Scientist: Which surface of the target does the binder cover?

Colleague: A helical stretch and neighbouring loops of a Streptomyces peptidoglycan binding-like domain-containing protein. They offer two tryptophans, an acidic patch and a polar site with an arginine.

Scientist: Here is the target: MPPPPAAKDPRCPTPVPPAPLAPTLRYGDSGAEVEKLQRLLAARGVYSGKFDGKYGTRTENAVSTFQWQNDIEGDDWGVYGPATRRALEG

And the starting nanobody, numbered sequentially rather than by an antibody scheme: EVQLQASGGGFVQPGGSLRLSCAASGAISSDGLMGWFRQAPGKEREFVSAIKSRRRIIHYYADSVKGRFTISRDNSKNTVYLQMNSLRAEDTATYYCAWIVPVGGDYMEIYWGQGTQVTVSS

Computed backbone of the complex, before any changes:
Amino acid sequence: MPPPPAAKDPRCPTPVPPAPLAPTLRYGDSGAEVEKLQRLLAARGVYSGKFDGKYGTRTENAVSTFQWQNDIEGDDWGVYGPATRRALEG
Amino acid sequence: EVQLQASGGGFVQPGGSLRLSCAASGAISSDGLMGWFRQAPGKEREFVSAIKSRRRIIHYYADSVKGRFTISRDNSKNTVYLQMNSLRAEDTATYYCAWIVPVGGDYMEIYWGQGTQVTVSS
Repeated sequence: MPPPPAAKDPRCPTPVPPAPLAPTLRYGDSGAEVEKLQRLLAARGVYSGKFDGKYGTRTENAVSTFQWQNDIEGDDWGVYGPATRRALEG
Repeated sequence: EVQLQASGGGFVQPGGSLRLSCAASGAISSDGLMGWFRQAPGKEREFVSAIKSRRRIIHYYADSVKGRFTISRDNSKNTVYLQMNSLRAEDTATYYCAWIVPVGGDYMEIYWGQGTQVTVSS
């Protein structure tokens, strides 16, 4: 599995606007919301990786599997958006 | 065994359209998705679009192509299509048809077809 392309450049991956209450999470994101997601996915039996708060390939695949199993519409494949969040957390 | 044959690539000016086709042969099950990935030179292969037909038809799109690309399927021919409109230079890539099978939890199998080249240049 090749490493991701270098995001070593500090060129503004972080926009300034206030975060929405329930942000969309995707490959490359990190933080407490990703760790919470990983724990929720593990509770559903689709995630077996570390709860490291890093949205890597395993987290992305688990989100994709959840979307496939539950016929989720409206979010990108492998992206934890509003529709997937509603189904997982609602 | 499964073989995927992609076609429809070509040279097009920005703003133009192309329609890709992917014909599958062999034992394709309804347990996965058929779709498209693309790879530009020097970049990693990335997801473009997929269609699921297991219980209901569901269409998936990468953010970068939403509103411009449309995926569809002809089940009688076991063929999927990708209609690409409003093409941009950054859509230039080799496009690969794929059969995507979630096999367990956080693991997926992807069966690749041969690529078809799409070049968007003025």

Colleague: All the structures and outcomes we discuss are computed predictions, plausible but unconfirmed by measurement.

Scientist: Are Leu33Lys and Asp106Ser likely to make the binder stickier?

Colleague: No, it is predicted to be less sticky. In CDR1, Leu33 rests against target Trp68 and Trp77. In CDR3, Asp106 forms a salt bridge with target Arg58 and hydrogen bonds with Ser48. The variant has no reliable placement, and either mutation could be responsible. The starting sequence remains the working design.

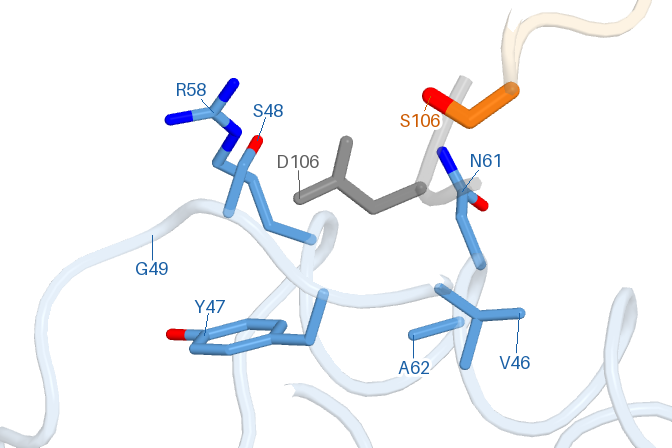
Asp106Ser overlaid on the earlier pose, old side chain gray and new orange, with target residues including Ser48 and Arg58 blue. Only one of the repeated predictions is pictured each time, with dashes for its possible hydrogen bonds; the discussion ignores those that don't recur across predictions.

Scientist: If Leu33Trp were the only difference, would binding remain the same?

Colleague: No, predicted binding increases greatly. Tryptophan keeps leucine's contacts with target Trp68 and Trp77 and adds Ser64, while binder Phe37 and Ile100 now meet target Trp77. The broad ring probably fills this space better. This becomes the working design.

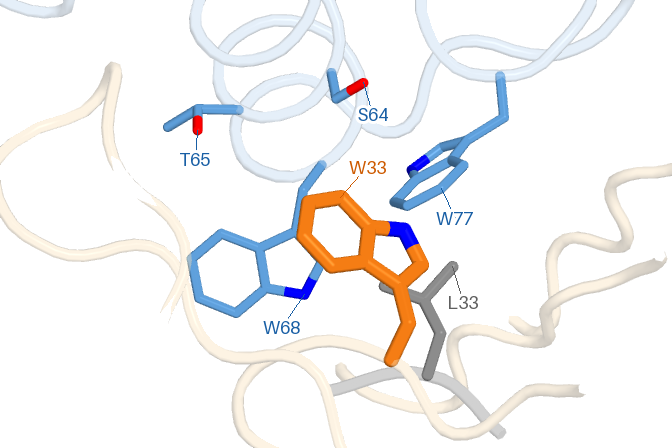
Leu33Trp beside target Ser64, Trp68 and Trp77.

Scientist: Should Ile58His go into affinity maturation?

Colleague: No, it is expected to undermine binding. Like isoleucine, histidine at this CDR2 position lies against target Asp71 and Glu73, and it adds a hydrogen bond to Asp71. Losses elsewhere may outweigh that: binder Trp33, Phe37 and Tyr60 lose contacts with target Ser64, Trp77 and Ile72, respectively.

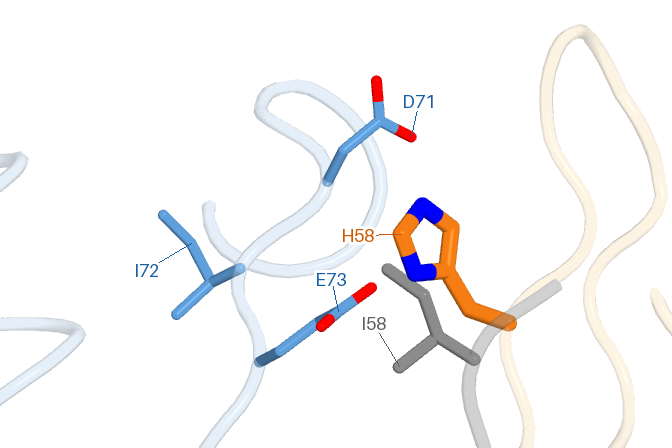
Ile58His beside target Asp71, Ile72 and Glu73.

Scientist: How does Tyr107Phe alter recognition of the target?

Colleague: Predicted recognition is about the same. Removing the hydroxyl from this CDR3 residue costs a hydrogen bond to target Arg58, but the ring still leans on it, suggesting the bond contributes little. The working design keeps Tyr107.

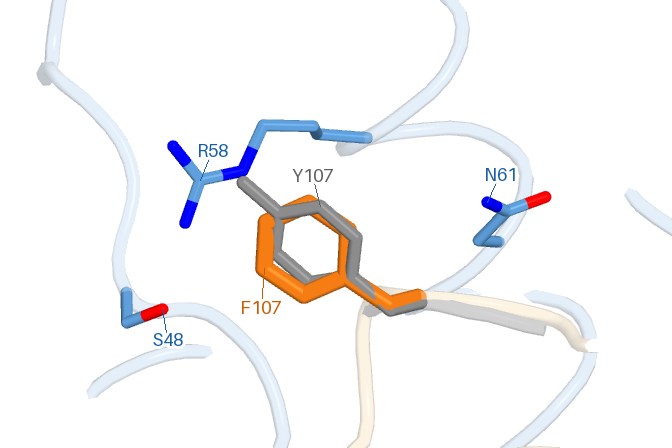
Tyr107Phe near target Arg58 and Asn61.

Scientist: Briefly, how do Trp33Tyr and Pro102Gln change binding?

Colleague: They severely erode predicted binding. One shrinks the ring lying against the target's tryptophans, and the other replaces a rigid CDR3 proline touching target Thr65. No dependable complex emerges, and their effects cannot be separated.

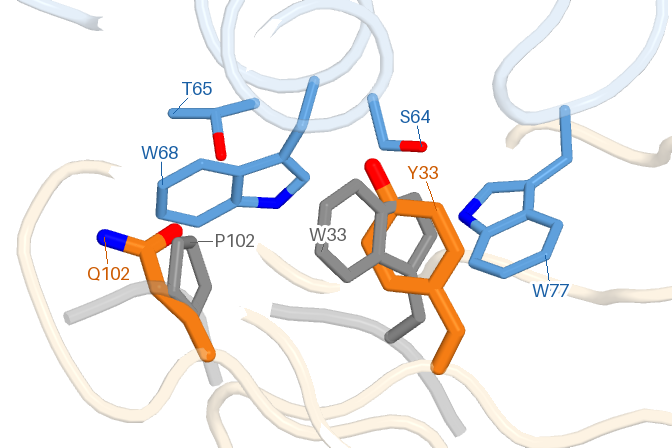
Trp33Tyr and Pro102Gln with target Thr65, Trp68 and Trp77.

Scientist: True or false: Gly32Phe with Met108Asn would cost some binding.

Colleague: True, the computed loss is large. In CDR1, the Gly32 backbone hydrogen-bonds to target Trp68, while CDR3's Met108 covers target Asn61 and Ser64. Added bulk at the first or a shorter, polar group at the second could hurt, but the variant's placement is uncertain.

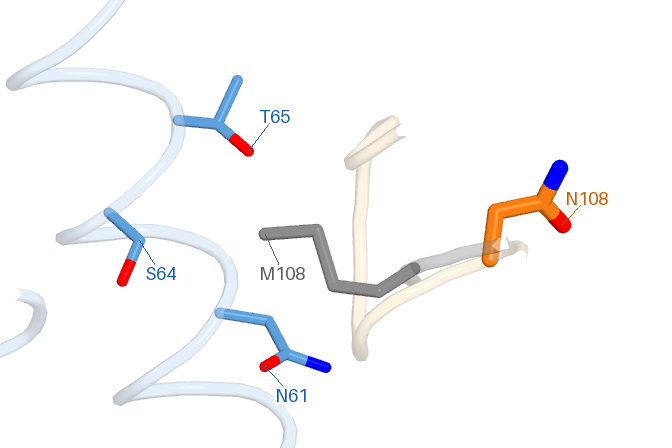
Met108Asn overlaid on the earlier pose, near target Asn61 and Ser64.

Scientist: Would Gly32Asp with Asp106Glu make it stickier?

Colleague: No, it is predicted to be far less sticky. Binder Asp32 only grazes target Trp68, losing glycine's backbone bond, though neighbouring Asp31 gains one. Binder Glu106 keeps the hydrogen bonds but loses the salt bridge to target Arg58 and the packing against Tyr47. Its extra length may fit poorly, although either mutation could be to blame.

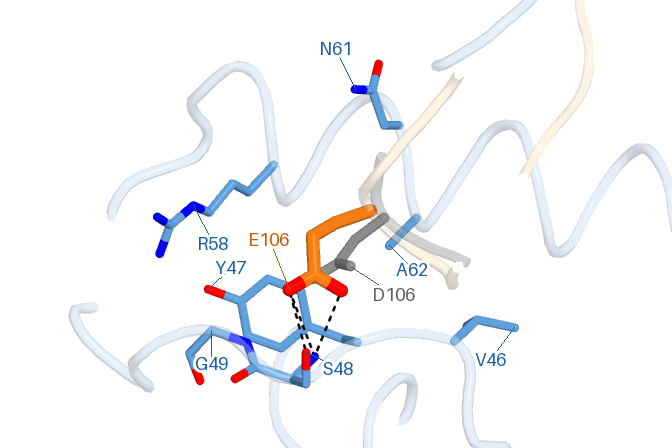
Asp106Glu with target Tyr47, Ser48 and Arg58.

Scientist: With Asp106His alone, would binding stay the same?

Colleague: No, modelled binding falls sharply, with no trustworthy bound arrangement. Histidine lacks the negative charge that pairs with target Arg58, and its ring probably cannot reproduce aspartate's bonds to Ser48.

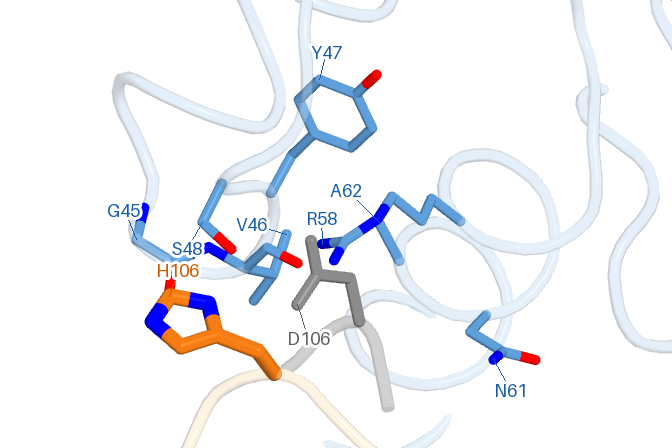
Asp106His with target Ser48 and Arg58.

Scientist: Does Ile58Glu belong in affinity maturation?

Colleague: No, it is predicted to undermine binding badly. Its contacts are uncertain, but it puts an acid where isoleucine meets target Asp71 and Glu73, so repulsion is plausible.

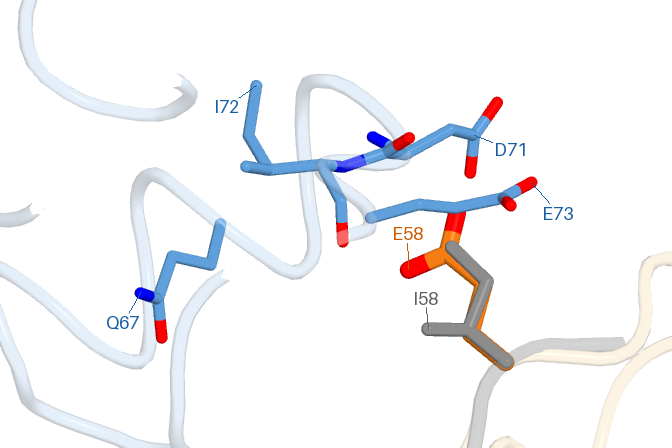
Ile58Glu overlaid on the earlier pose, near target Asp71 and Glu73.

Scientist: What do Asp106Leu and Met108His do to recognition?

Colleague: Predicted recognition becomes far worse, and the binder cannot be placed reliably. Leucine cannot make aspartate's side-chain bonds to target Ser48 and Arg58. Histidine may also disturb the packing that methionine provides against target Asn61 and Ser64.

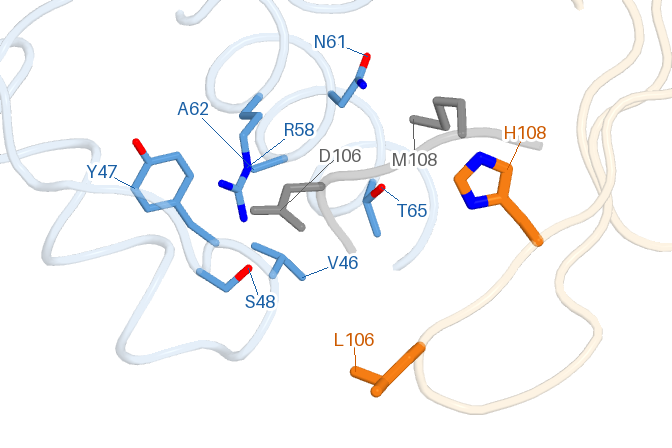
Asp106Leu and Met108His overlaid on the earlier pose, near target Ser48, Arg58 and Asn61.

Scientist: How does Asp106Phe change binding?

Colleague: It greatly erodes computed binding, leaving no convincing complex. A bulky, nonpolar ring replaces the partner of target Arg58. Alongside the other substitutions here, that suggests the site prefers a short, negatively charged side chain.

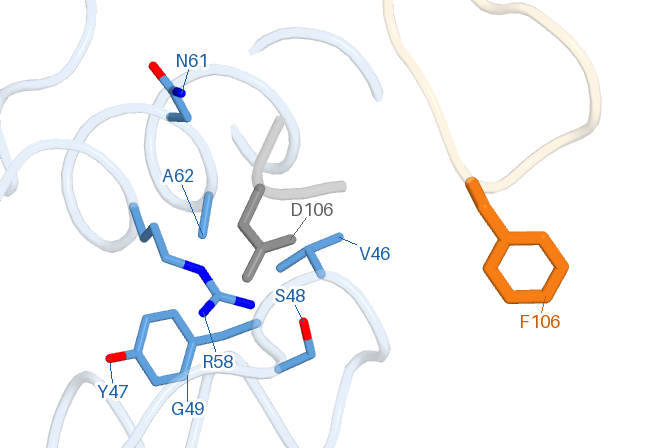
Asp106Phe overlaid on the earlier pose, near target Ser48 and Arg58.

Scientist: True or false: Lys52Trp would cost some binding.

Colleague: True, a large loss is expected. In CDR2, Lys52 pairs with target Asp71, lies along Trp68 and hydrogen-bonds to its backbone. Tryptophan removes the charge and may crowd the site, though its contacts are unresolved.

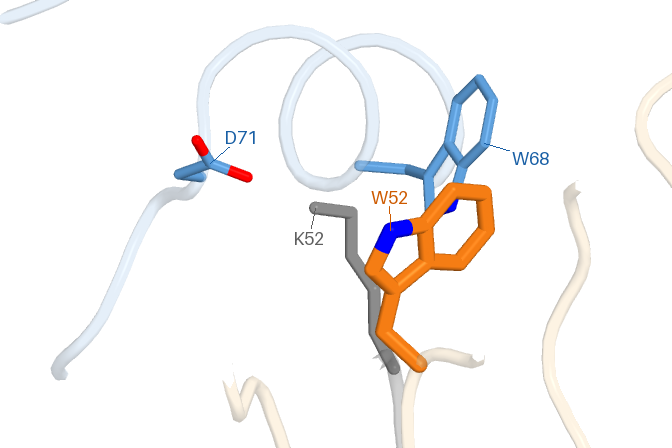
Lys52Trp overlaid on the earlier pose, near target Trp68 and Asp71.

Scientist: Is Arg54Gln likely to make the binder stickier?

Colleague: Yes, it is predicted to be stickier. Both side chains at this CDR2 position touch target Trp68. Binder Arg55 gains a hydrogen bond to that residue's backbone and packing against target Asp71, while binder Lys52 loses its bond to Trp68. The benefit may come from this rearrangement. Gln54 joins the working design.

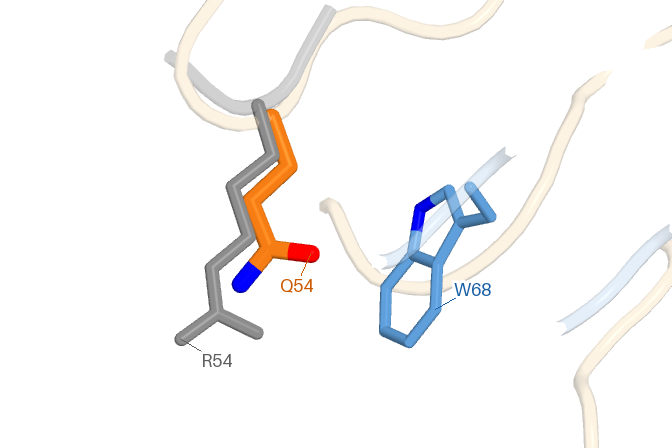
Arg54Gln beside target Trp68.

Scientist: If only Trp33Phe differed, would binding hold steady?

Colleague: No, predicted binding drops steeply. Phenylalanine still meets both target tryptophans but no longer reaches Ser64, and binder Arg55 loses its new contacts. An aromatic ring alone seems insufficient without tryptophan's size.

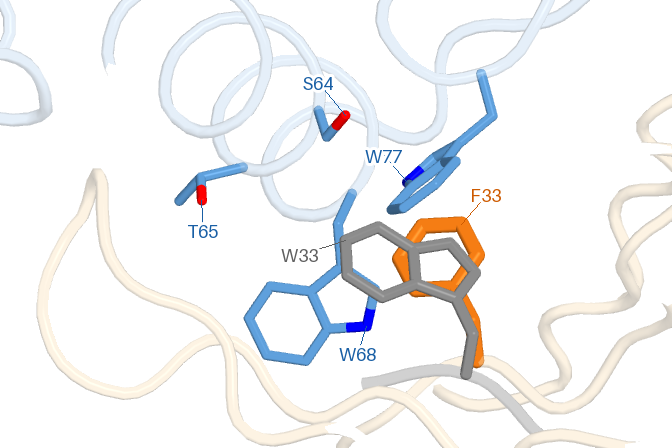
Trp33Phe with target Ser64, Trp68 and Trp77.

Scientist: Should Gly105Tyr go into affinity maturation?

Colleague: No, it is expected to weaken binding greatly. This CDR3 glycine's backbone hydrogen-bonds to target Thr65, whereas tyrosine lies against target Gly45, Val46 and Ser48. Binder Asp106 also loses its backbone bond to target Val46, suggesting that the added bulk displaces the loop.

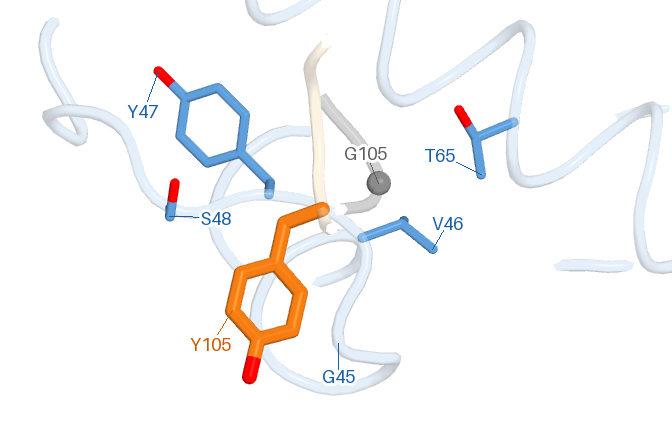
Gly105Tyr with target Gly45, Val46, Ser48 and Thr65.

Scientist: How does Gly32Val affect recognition?

Colleague: Modelled recognition is far worse, with no reliable placement. In the working design Gly32 only brushes target Trp68, so contacts don't explain this. The loop may need glycine's small size or backbone freedom.

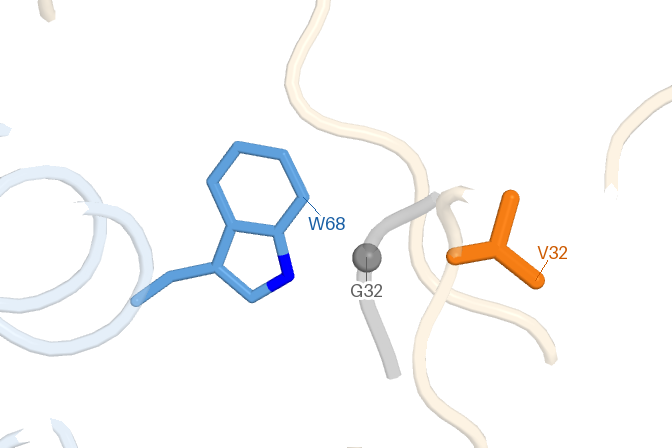
Gly32Val near target Trp68.

Scientist: Briefly, what do Tyr107Val and Met108Phe do to binding?

Colleague: They boost predicted binding. Binder position 107 makes little contact before or after. Met108 at this stage rests on target Asn61 alone, while phenylalanine covers Ser64 too. That broader packing may help, but neither mutation is isolated. Both enter the working design.

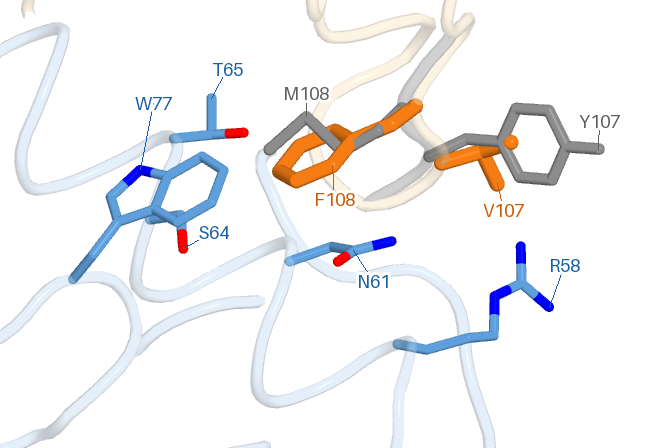
Tyr107Val and Met108Phe with target Arg58, Asn61 and Ser64.

Scientist: True or false: Ala50Gly with Ile100Pro would cost some binding.

Colleague: True, the predicted loss is large, and the bound arrangement is uncertain. Ala50 in CDR2 and Ile100 in CDR3 both touch target Trp77. Glycine removes a methyl group and proline constrains the backbone, so either could spoil that fit.

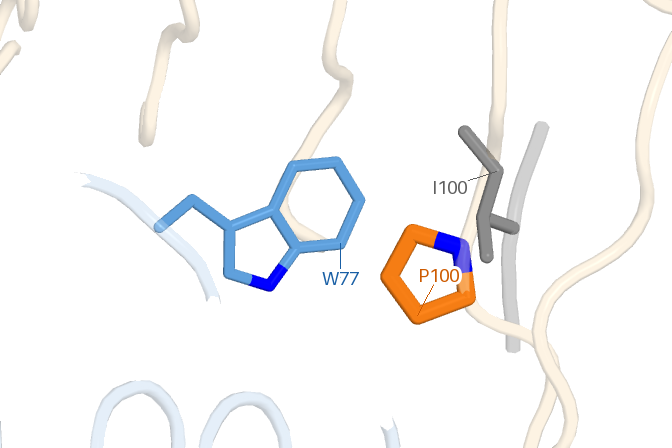
Ile100Pro near target Trp77.

Scientist: Are Pro102Leu and Phe108Leu likely to make it stickier?

Colleague: No, it is predicted to be much less sticky. The binder gives up a proline against target Thr65 and a flat ring against Asn61 and Ser64. Lost rigidity or poorer packing could be responsible, but there is no dependable structure to judge from.

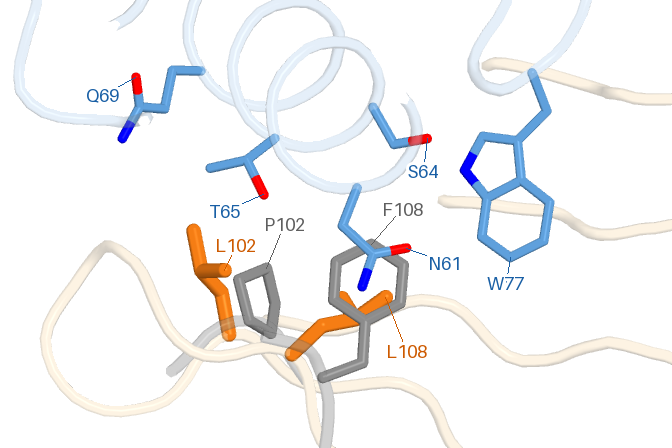
Pro102Leu and Phe108Leu overlaid on the earlier pose, near target Asn61, Ser64 and Thr65.

Scientist: Which design comes out best overall?

Colleague: The one carrying Leu33Trp, Arg54Gln, Tyr107Val and Met108Phe, with a confidently modelled interface and far better predicted binding than the start: EVQLQASGGGFVQPGGSLRLSCAASGAISSDGWMGWFRQAPGKEREFVSAIKSQRRIIHYYADSVKGRFTISRDNSKNTVYLQMNSLRAEDTATYYCAWIVPVGGDVFEIYWGQGTQVTVSS

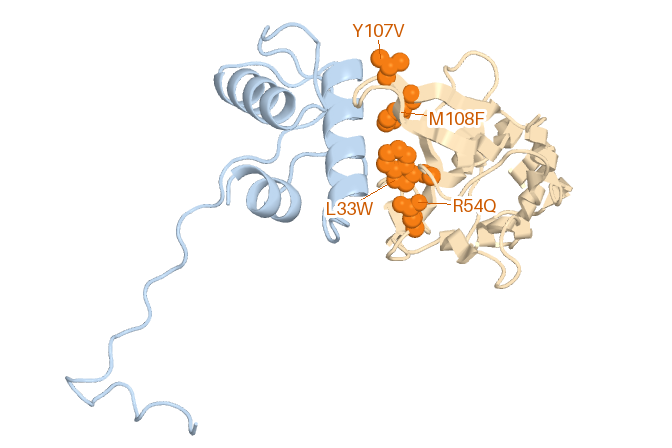
The final complex, target pale blue and binder pale orange, with side chains changed from the start as orange spheres.

Scientist: So what does this target want from a binder?

Colleague: The predictions favor tryptophan at binder position 33, spanning target Ser64, Trp68 and Trp77, with binder Phe37, Phe47, Ala50, Tyr60 and Ile100 surrounding Trp77. They favor the binder's short, acidic Asp106 facing target Ser48 and Arg58. Opposite target Asp71 and Glu73, they favor the binder's positive Lys52, Arg55 and Arg56 beside nonpolar Ile58. Glutamine suits binder position 54, and Val107 with Phe108 works as a pair.

They argue against smaller rings at binder position 33, bulk in place of Gly32 or Gly105, an acid or histidine at 58, and trading the charges at 52 or 106 for aromatic rings. An added hydrogen bond or packing contact seems to help little when it unsettles those around it.